The target is an RNA-binding S4 domain-containing protein from Verrucomicrobiota.

Target sequence: MRLDQWLWCVRLYKSRSIAVEAIRAGHVKIGDAETKPAREVHPGDVVHARVGDHVRVLKAIGAPRSRVSAREVPGFAEDLTPPPVPAPPPGLGEPMVARRPRGAGRPTKRERRQIDGLLGA

Starting minibinder sequence: HNNSEEEARIIRRGYLRRLNRNRRRLEELKKLVNAKDAEKVQAWIEYIDEIKEIMQKFDKVELQIYMPKIMGDIEGFIREVEEKLAQ

Structure prediction before any mutation:
């Protein structure tokens, strides 16, 4: 299965065309090497993919026949993504507020504004 | 014959030395600042300890993506404290 198709099938990207764009932009590596959309995915491949401001790390187990549900993804991709990077503490000129760890998901700009507003309020 | 794991180990060791040096500097600065600033310095010391744990799980690619910004944030805070003390 092509890498662009595989990334879409395991739900890492919202569409196949987005996966192609990410690969061509150099946001996807297999091992520590840049790759191409047509690269064949093999069991044991370790894929690093930038998704937003995070990097996801997936080890290929197999190739699904079509896009699978989130529940089915673990049968085809082992998630090796490291724990979320915590947000830095405030600087000297900023108020001291409780730090929120960066979440298990991908924060959006909207989610960051909500967190900042909560911590600042 | 060099591989990605060996390269990651070397990169991690370099960042670990920088983190430990920055942590020692923050411990020194904590003793020199007022109580409000010391609370913030302590939060950054704890942040360094969290980063040291997390970066052990980074491979080479993750180290190259995440660590430059993390180090810039830490070292930027240290400069901010040092500049305030120099006033």
């Amino acid at each position: 299965m092509r890498l662009d198709q595989w990334l879409w099938c395991v739900r890492l990207y919202k569409s196949r065309s987005i996966a192609v764009e990410a690969i061509r932009a150099g946001h996807v590596k297999i091992g520590d090497a840049e790759t191409k959309p047509a690269r064949e995915v093999h069991p044991g491949d370790v894929v690093h993919a930038r998704v937003g401001d995070h990097v996801r790390v997936l080890k290929a187990i197999g190739a699904p026949r079509s896009r699978v549900s989130a529940r089915e993804v673990p049968g085809f991709a082992e998630d090796l993504t490291p724990p979320p990077v915590p947000a830095p503490p405030p600087g000297l000129g900023e108020p001291m507020v409780a730090r929120r760890p960066r979440g298990a998901g991908r924060p959006t700009k909207r989610e960051r504004r909500q967190i900042d507003g909560l911590l600042g309020a | 014959h060099n591989n990605s794991e060996e390269e990651a180990r070397i990169i991690r060791r370099g960042y670990l030395r920088r983190l430990n040096r920055n942590r020692r500097r923050l411990e020194e600065l904590k003793k020199l600042v007022n109580a409000k600033d010391a609370e913030k310095v302590q939060a950054w010391i704890e942040y360094i300890d969290e980063i040291k744990e997390i970066m052990q799980k980074f491979d080479k690619v993750e180290l190259q993506i995440y660590m430059p910004k993390i180090m810039g944030d830490i070292e930027g805070f240290i400069r901010e404290v040092e500049e305030k003390l120099a006033q």

All structures and binding effects here are computed, not measured, and may be mistaken.

The first design carries R79A, in the binder's third helix, and is neither a better nor a poorer predicted binder than the start. Neither arginine nor alanine keeps a steady contact with the target here, which probably explains the indifference. The start remains the running best.

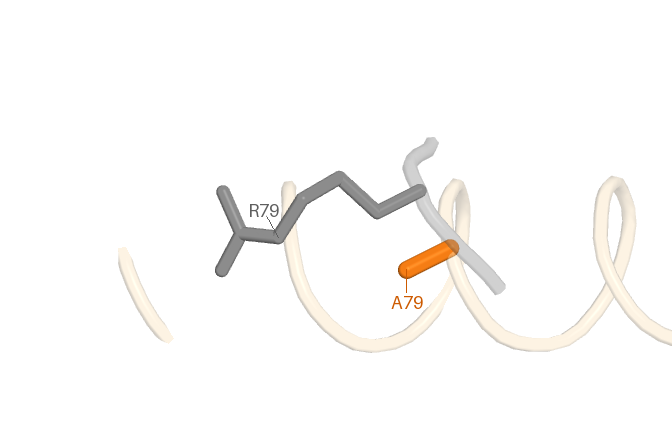
R79A, with no target residue close enough to draw; in the close-ups, old side chains are gray, new ones orange and target residues blue. In every panel, a dashed line is a polar contact in that particular model; only those that persist from model to model count as bonds in the text.

K36E, in the second helix, leaves predicted binding about the same and is not kept. The charge is reversed, but neither side chain engages the target. The binder's Lys40 loses its hydrogen bond to the backbone of target Gly91, at no evident cost.

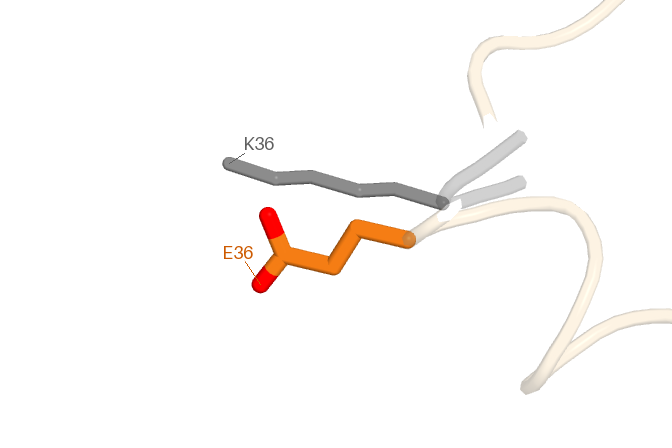
K36E, with no target residue near enough to be shown.

Combining D37E in the second helix with E62K and V81A in the third gives a poorer predicted binder, and the design is discarded. In the start, the binder's Asp37 and Val81 lie against target Leu92, and its Glu62 against target Pro82. The variant cannot be placed reliably on the target, so its new contacts are unknown and no single substitution can be blamed.

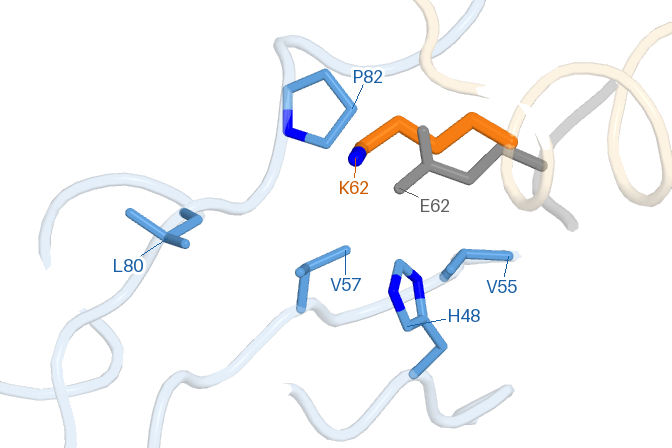
E62K beside target His48, Val55, Val57, Leu80 and Pro82.

With Y47W in the second helix and E62L and Y66D in the third, predicted binding is essentially unchanged. Tryptophan covers the target's Pro86 to Pro89, as tyrosine did, and adds hydrogen bonds to the backbone of Pro86 and Ala87. The binder shifts, however, and Leu62 and Asp66 keep none of their predecessors' contacts with target Pro82, Val55 and Val85. Gains may offset losses, and the start stands.

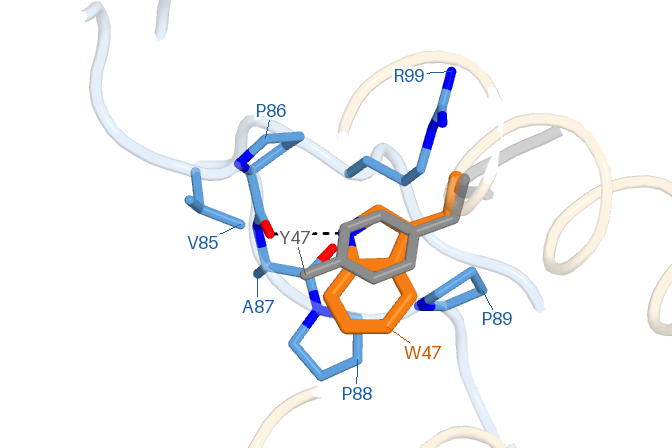
Y47W with target Val85 to Pro89 and Arg99.

A design bearing I54Y in the second helix and D73T and E80D in the third is a comparable predicted binder and is set aside. Tyrosine extends the contact from target Pro86 to Pro83, and threonine settles against target Pro88, which aspartate only grazed. Meanwhile, the shorter Asp80 loses the hydrogen bonds that Glu80 made to the backbone of target Leu92 and Gly93.

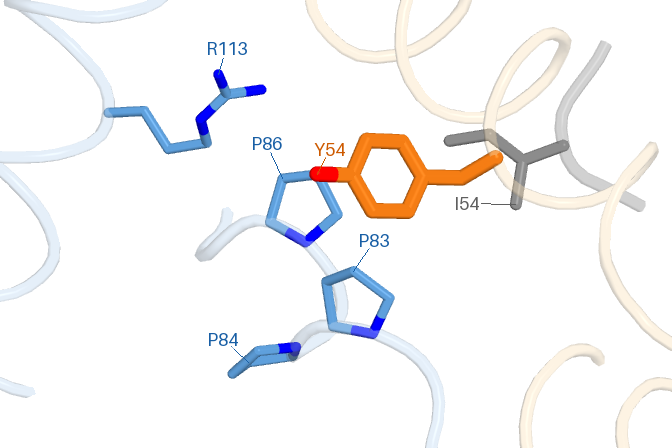
I54Y near target Pro83, Pro84, Pro86 and Arg113.

Y47F and E50A in the second helix, together with E80D, also make little difference to predicted binding and are not retained. Phenylalanine covers the same target stretch, Pro86 to Pro89, suggesting that the ring matters more than the hydroxyl; aromatic faces generally stack well on proline. Ala50 gives up only a glancing contact with target Pro86, and Asp80 again just brushes target Leu92.

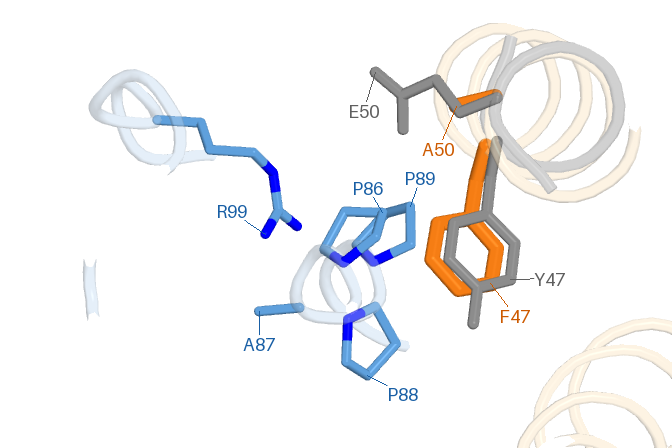
Y47F and E50A alongside target Pro86 to Pro89 and Arg99.

I54T alone yields an equivalent predicted binder, leaving the running best as it is. Threonine rests on target Pro86 just as isoleucine does, so this second-helix position seems to accept a smaller, more polar side chain.

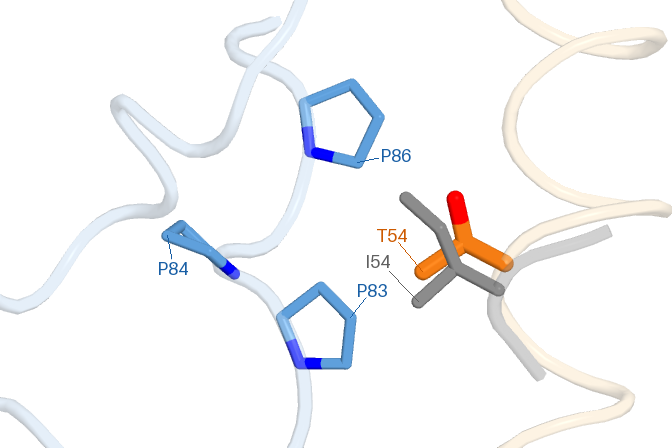
I54T next to target Pro83, Pro84 and Pro86.

The design with K40E and I51Q in the second helix and V81M in the third is a far poorer predicted binder and is dropped. The binder's Lys40 had donated hydrogen bonds to the backbone of target Gly91, Leu92 and Glu94, which a charged glutamate cannot do. Its Ile51 and Val81 had made nonpolar contacts with target Pro86 and Leu92, respectively. No dependable model of the complex emerges, and any of the three substitutions could contribute.

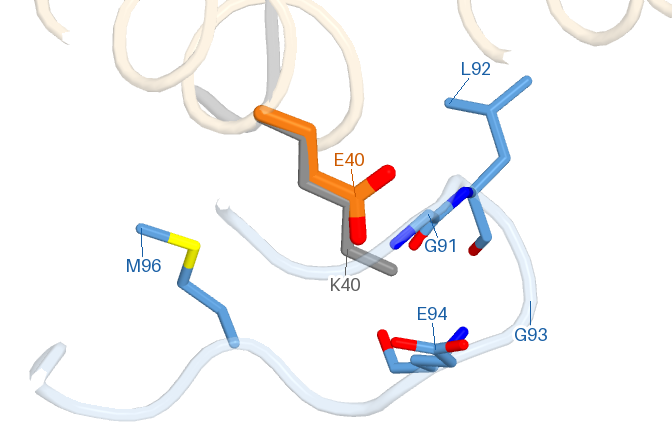
K40E, with the variant superimposed on the earlier design's pose, among target Gly91 to Glu94 and Met96.

K40M and I51R, joined by E80G in the third helix, likewise produce a much poorer predicted binder that is not kept. Its placement is again uncertain. Methionine is about as long as lysine but has no amine to offer the target backbone, arginine brings charge to the position facing target Pro86, and glycine removes a hydrogen-bonding side chain while tending to loosen helices. The shared changes at positions 40 and 51 make them suspects, though neither is isolated.

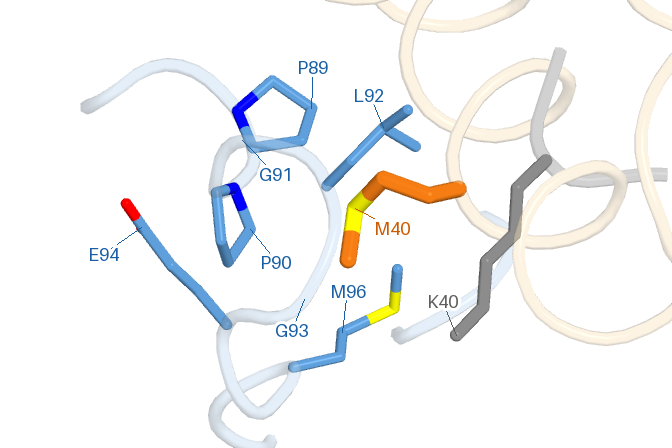
K40M beside target Pro89 to Glu94 and Met96.

I65Y, in the third helix, makes a better predicted binder and becomes the running best. Isoleucine touched only Val55, in one of the target's strands, whereas tyrosine reaches Arg50 and His54 as well. The neighbouring binder residue Tyr66 also gains contact with target His54. A broad ring can lie along both arginine and nonpolar side chains, and this wider coverage plausibly accounts for the gain.

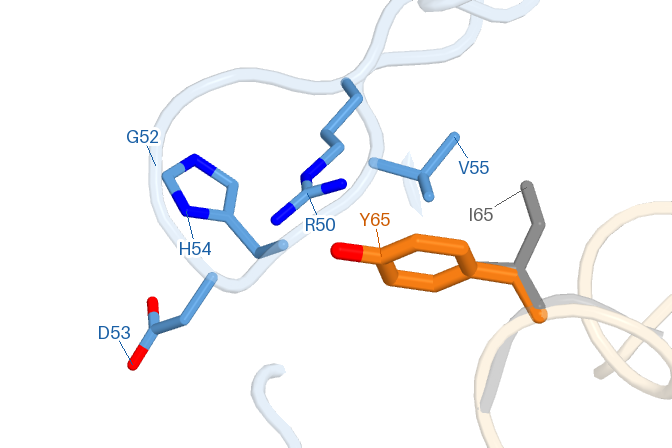
I65Y, with the old binder superimposed on the new pose, near target Arg50 and Gly52 to Val55.

Adding E50D and I54V in the second helix and E80N in the third results in a poorer predicted binder, so none is carried forward. Asp50 still skims target Pro86, and Val54 still rests on it. Asn80 loses the hydrogen bonds to the backbone of target Leu92 and Gly93, but so did Asp80 in designs that held level. The contacts therefore do not explain the decline.

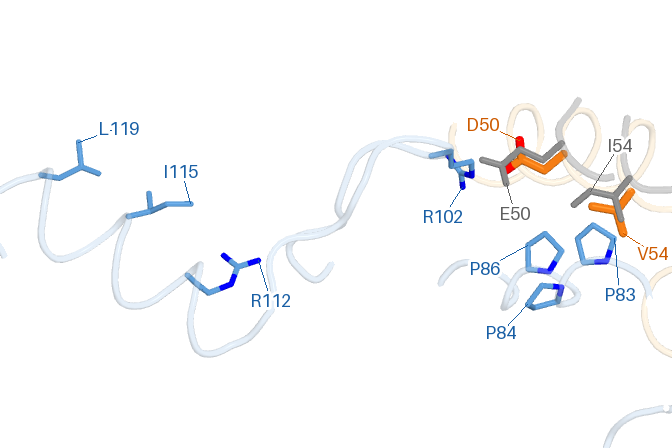
E50D and I54V with target Pro83, Pro84, Pro86 and Arg102.

K36E, combined with Y65E and Y66Q in the third helix, gives a predicted binder on a par with the running best, which stays in place. Glu36 remains out of contact. Glu65 trades the ring's packing on target Arg50, His54 and Val55 for a salt bridge with target Lys29, while Gln66 only grazes target Val55 and Val85. The new charge pair may compensate for the lost aromatic contacts.

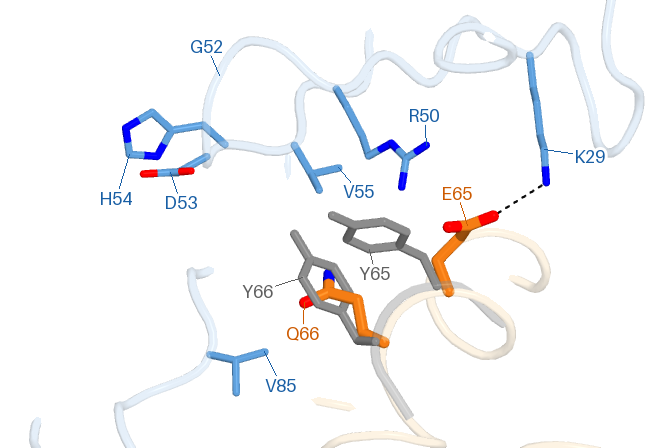
Y65E and Y66Q amid target Lys29, Arg50, His54, Val55 and Val85.

F58S, in the loop between the second and third helices, is a far poorer predicted binder and is rejected. Phenylalanine lay against target Pro82, while serine makes no lasting contact, and the binder's Tyr65 and Tyr66 both lose touch with target His54. Since an earlier design lost the Pro82 contact without penalty while keeping Phe58, the ring may also support the binder's own loop and the helix that follows.

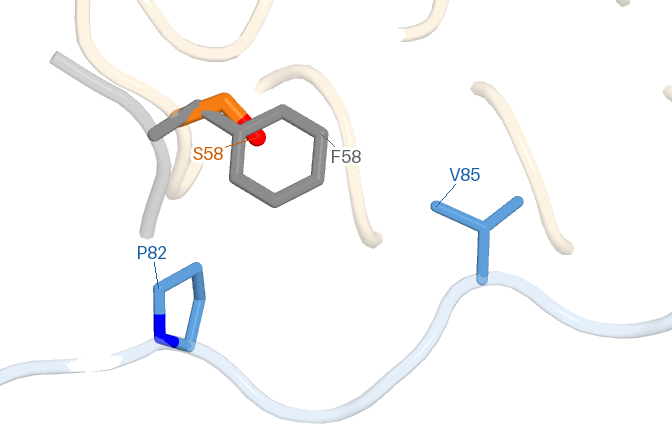
F58S near target Pro82 and Val85.

A poorer predicted binder results from K40P and E53W in the second helix with F77W in the third, and the running best is unchanged. Proline, which tends to disrupt helices, keeps the contact with target Met96 but loses lysine's hydrogen bonds to the backbone of target Gly91 and Leu92. Trp77 covers those two residues as phenylalanine did. Trp53 reaches target Pro83, Gly105, Pro107 and Ile115 where glutamate had no steady partner, yet the added contacts do not rescue the design.

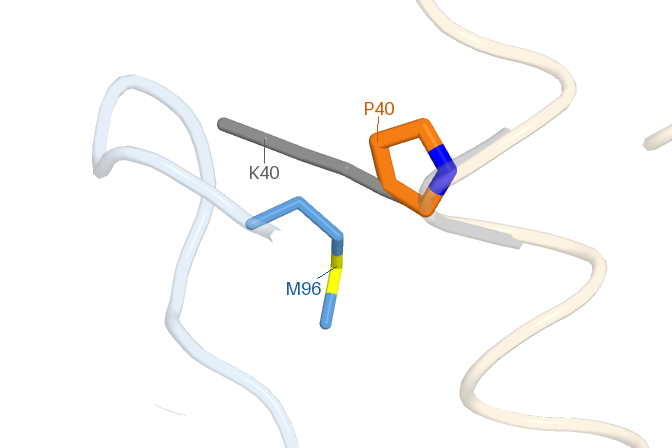
K40P, with the old binder superimposed on the new pose, beside target Met96.

On its own, E53R gives a poorer predicted binder and is also left behind. Neither side chain holds a steady contact from this second-helix position, so direct interactions offer no explanation. The target's C-terminal region is rich in arginine and lysine, and losing a negative charge, as E53W also does, might be unfavourable at longer range.

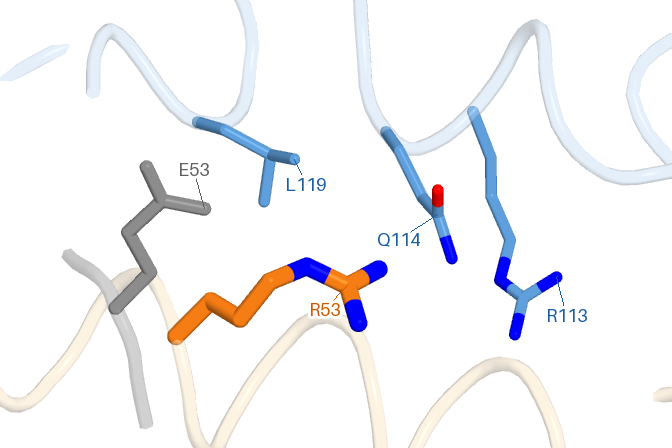
E53R with target Arg113, Gln114 and Leu119.

D37T in the second helix, with E62L and Y66H in the third, gives a better predicted binder, and all three enter the running best. Where glutamate touched only target Pro82, Leu62 nestles among target His48, Val55, Val57 and Pro82, a largely nonpolar patch suited to leucine. His66 keeps target Val85 but gives up His54 and Val55, and Thr37 retains only a faint contact with target Leu92. Leu62 is a plausible source of the gain, but it is not isolated, and it made no steady contact when accompanied by Y47W and Y66D.

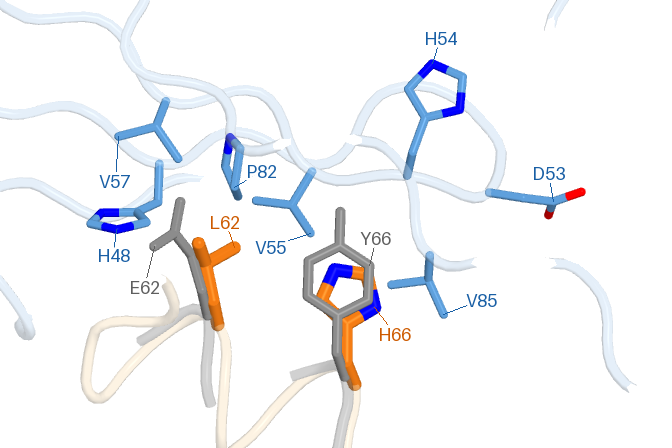
E62L and Y66H among target His48, Val55, Val57, Pro82 and Val85.

With Y65A, the design is a much poorer predicted binder, and tyrosine is retained. Alanine loses the packing on target Arg50 and Val55 and touches only target Leu118. Unlike glutamate, it offers no salt bridge in exchange, which suggests that this third-helix position needs a side chain long enough to engage the target's strands.

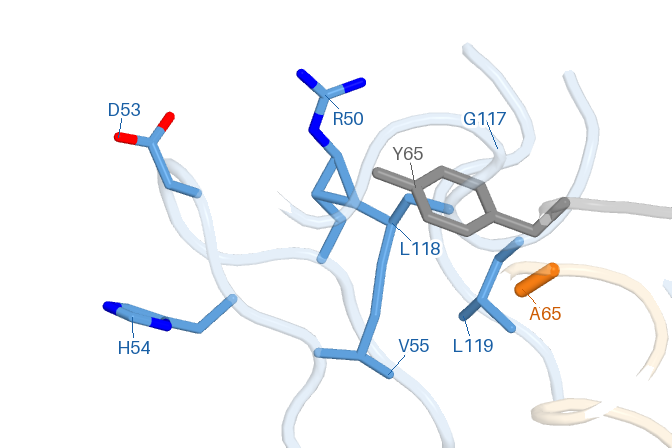
Y65A near target Arg50, His54, Val55 and Leu118.

The best design overall carries D37T, E62L, I65Y and Y66H. It is a far better predicted binder than the start, with a confidently modelled interface.

Final sequence: HNNSEEEARIIRRGYLRRLNRNRRRLEELKKLVNAKTAEKVQAWIEYIDEIKEIMQKFDKVLLQYHMPKIMGDIEGFIREVEEKLAQ

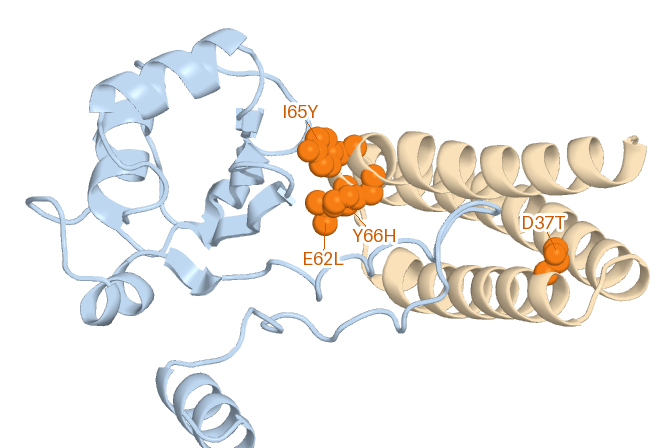
The final complex, with the target pale blue, the binder pale orange and side chains that differ from the start as orange spheres.

The predictions favour a binder that grips both the target's strands and its long proline-rich loop. On the strands, they favour tyrosine at binder position 65, against Arg50 and Val55, and, less certainly, leucine at 62, among His48, Val55, Val57 and Pro82. Beside these, the binder's Asp59 hydrogen-bonds to target His48 and its Lys60 pairs with target Asp32, though neither is varied.

Along the loop, the modelled interface rests on rings and other nonpolar side chains: binder Phe58 on target Pro82, Trp44 and an aromatic at 47 on the prolines around Pro88, Ile51 on Pro86, and Phe77 and Val81 on Leu92. The binder's Lys40 supplies hydrogen bonds to the loop's backbone, and every design replacing it is a poorer predicted binder, although always with other substitutions present. Binder positions 36, 54, 66 and 79 appear more forgiving. The predictions argue most clearly against shrinking Phe58 to serine or Tyr65 to alanine, against arginine at 53, and, more tentatively, against disturbing Lys40 or putting polar side chains at 51.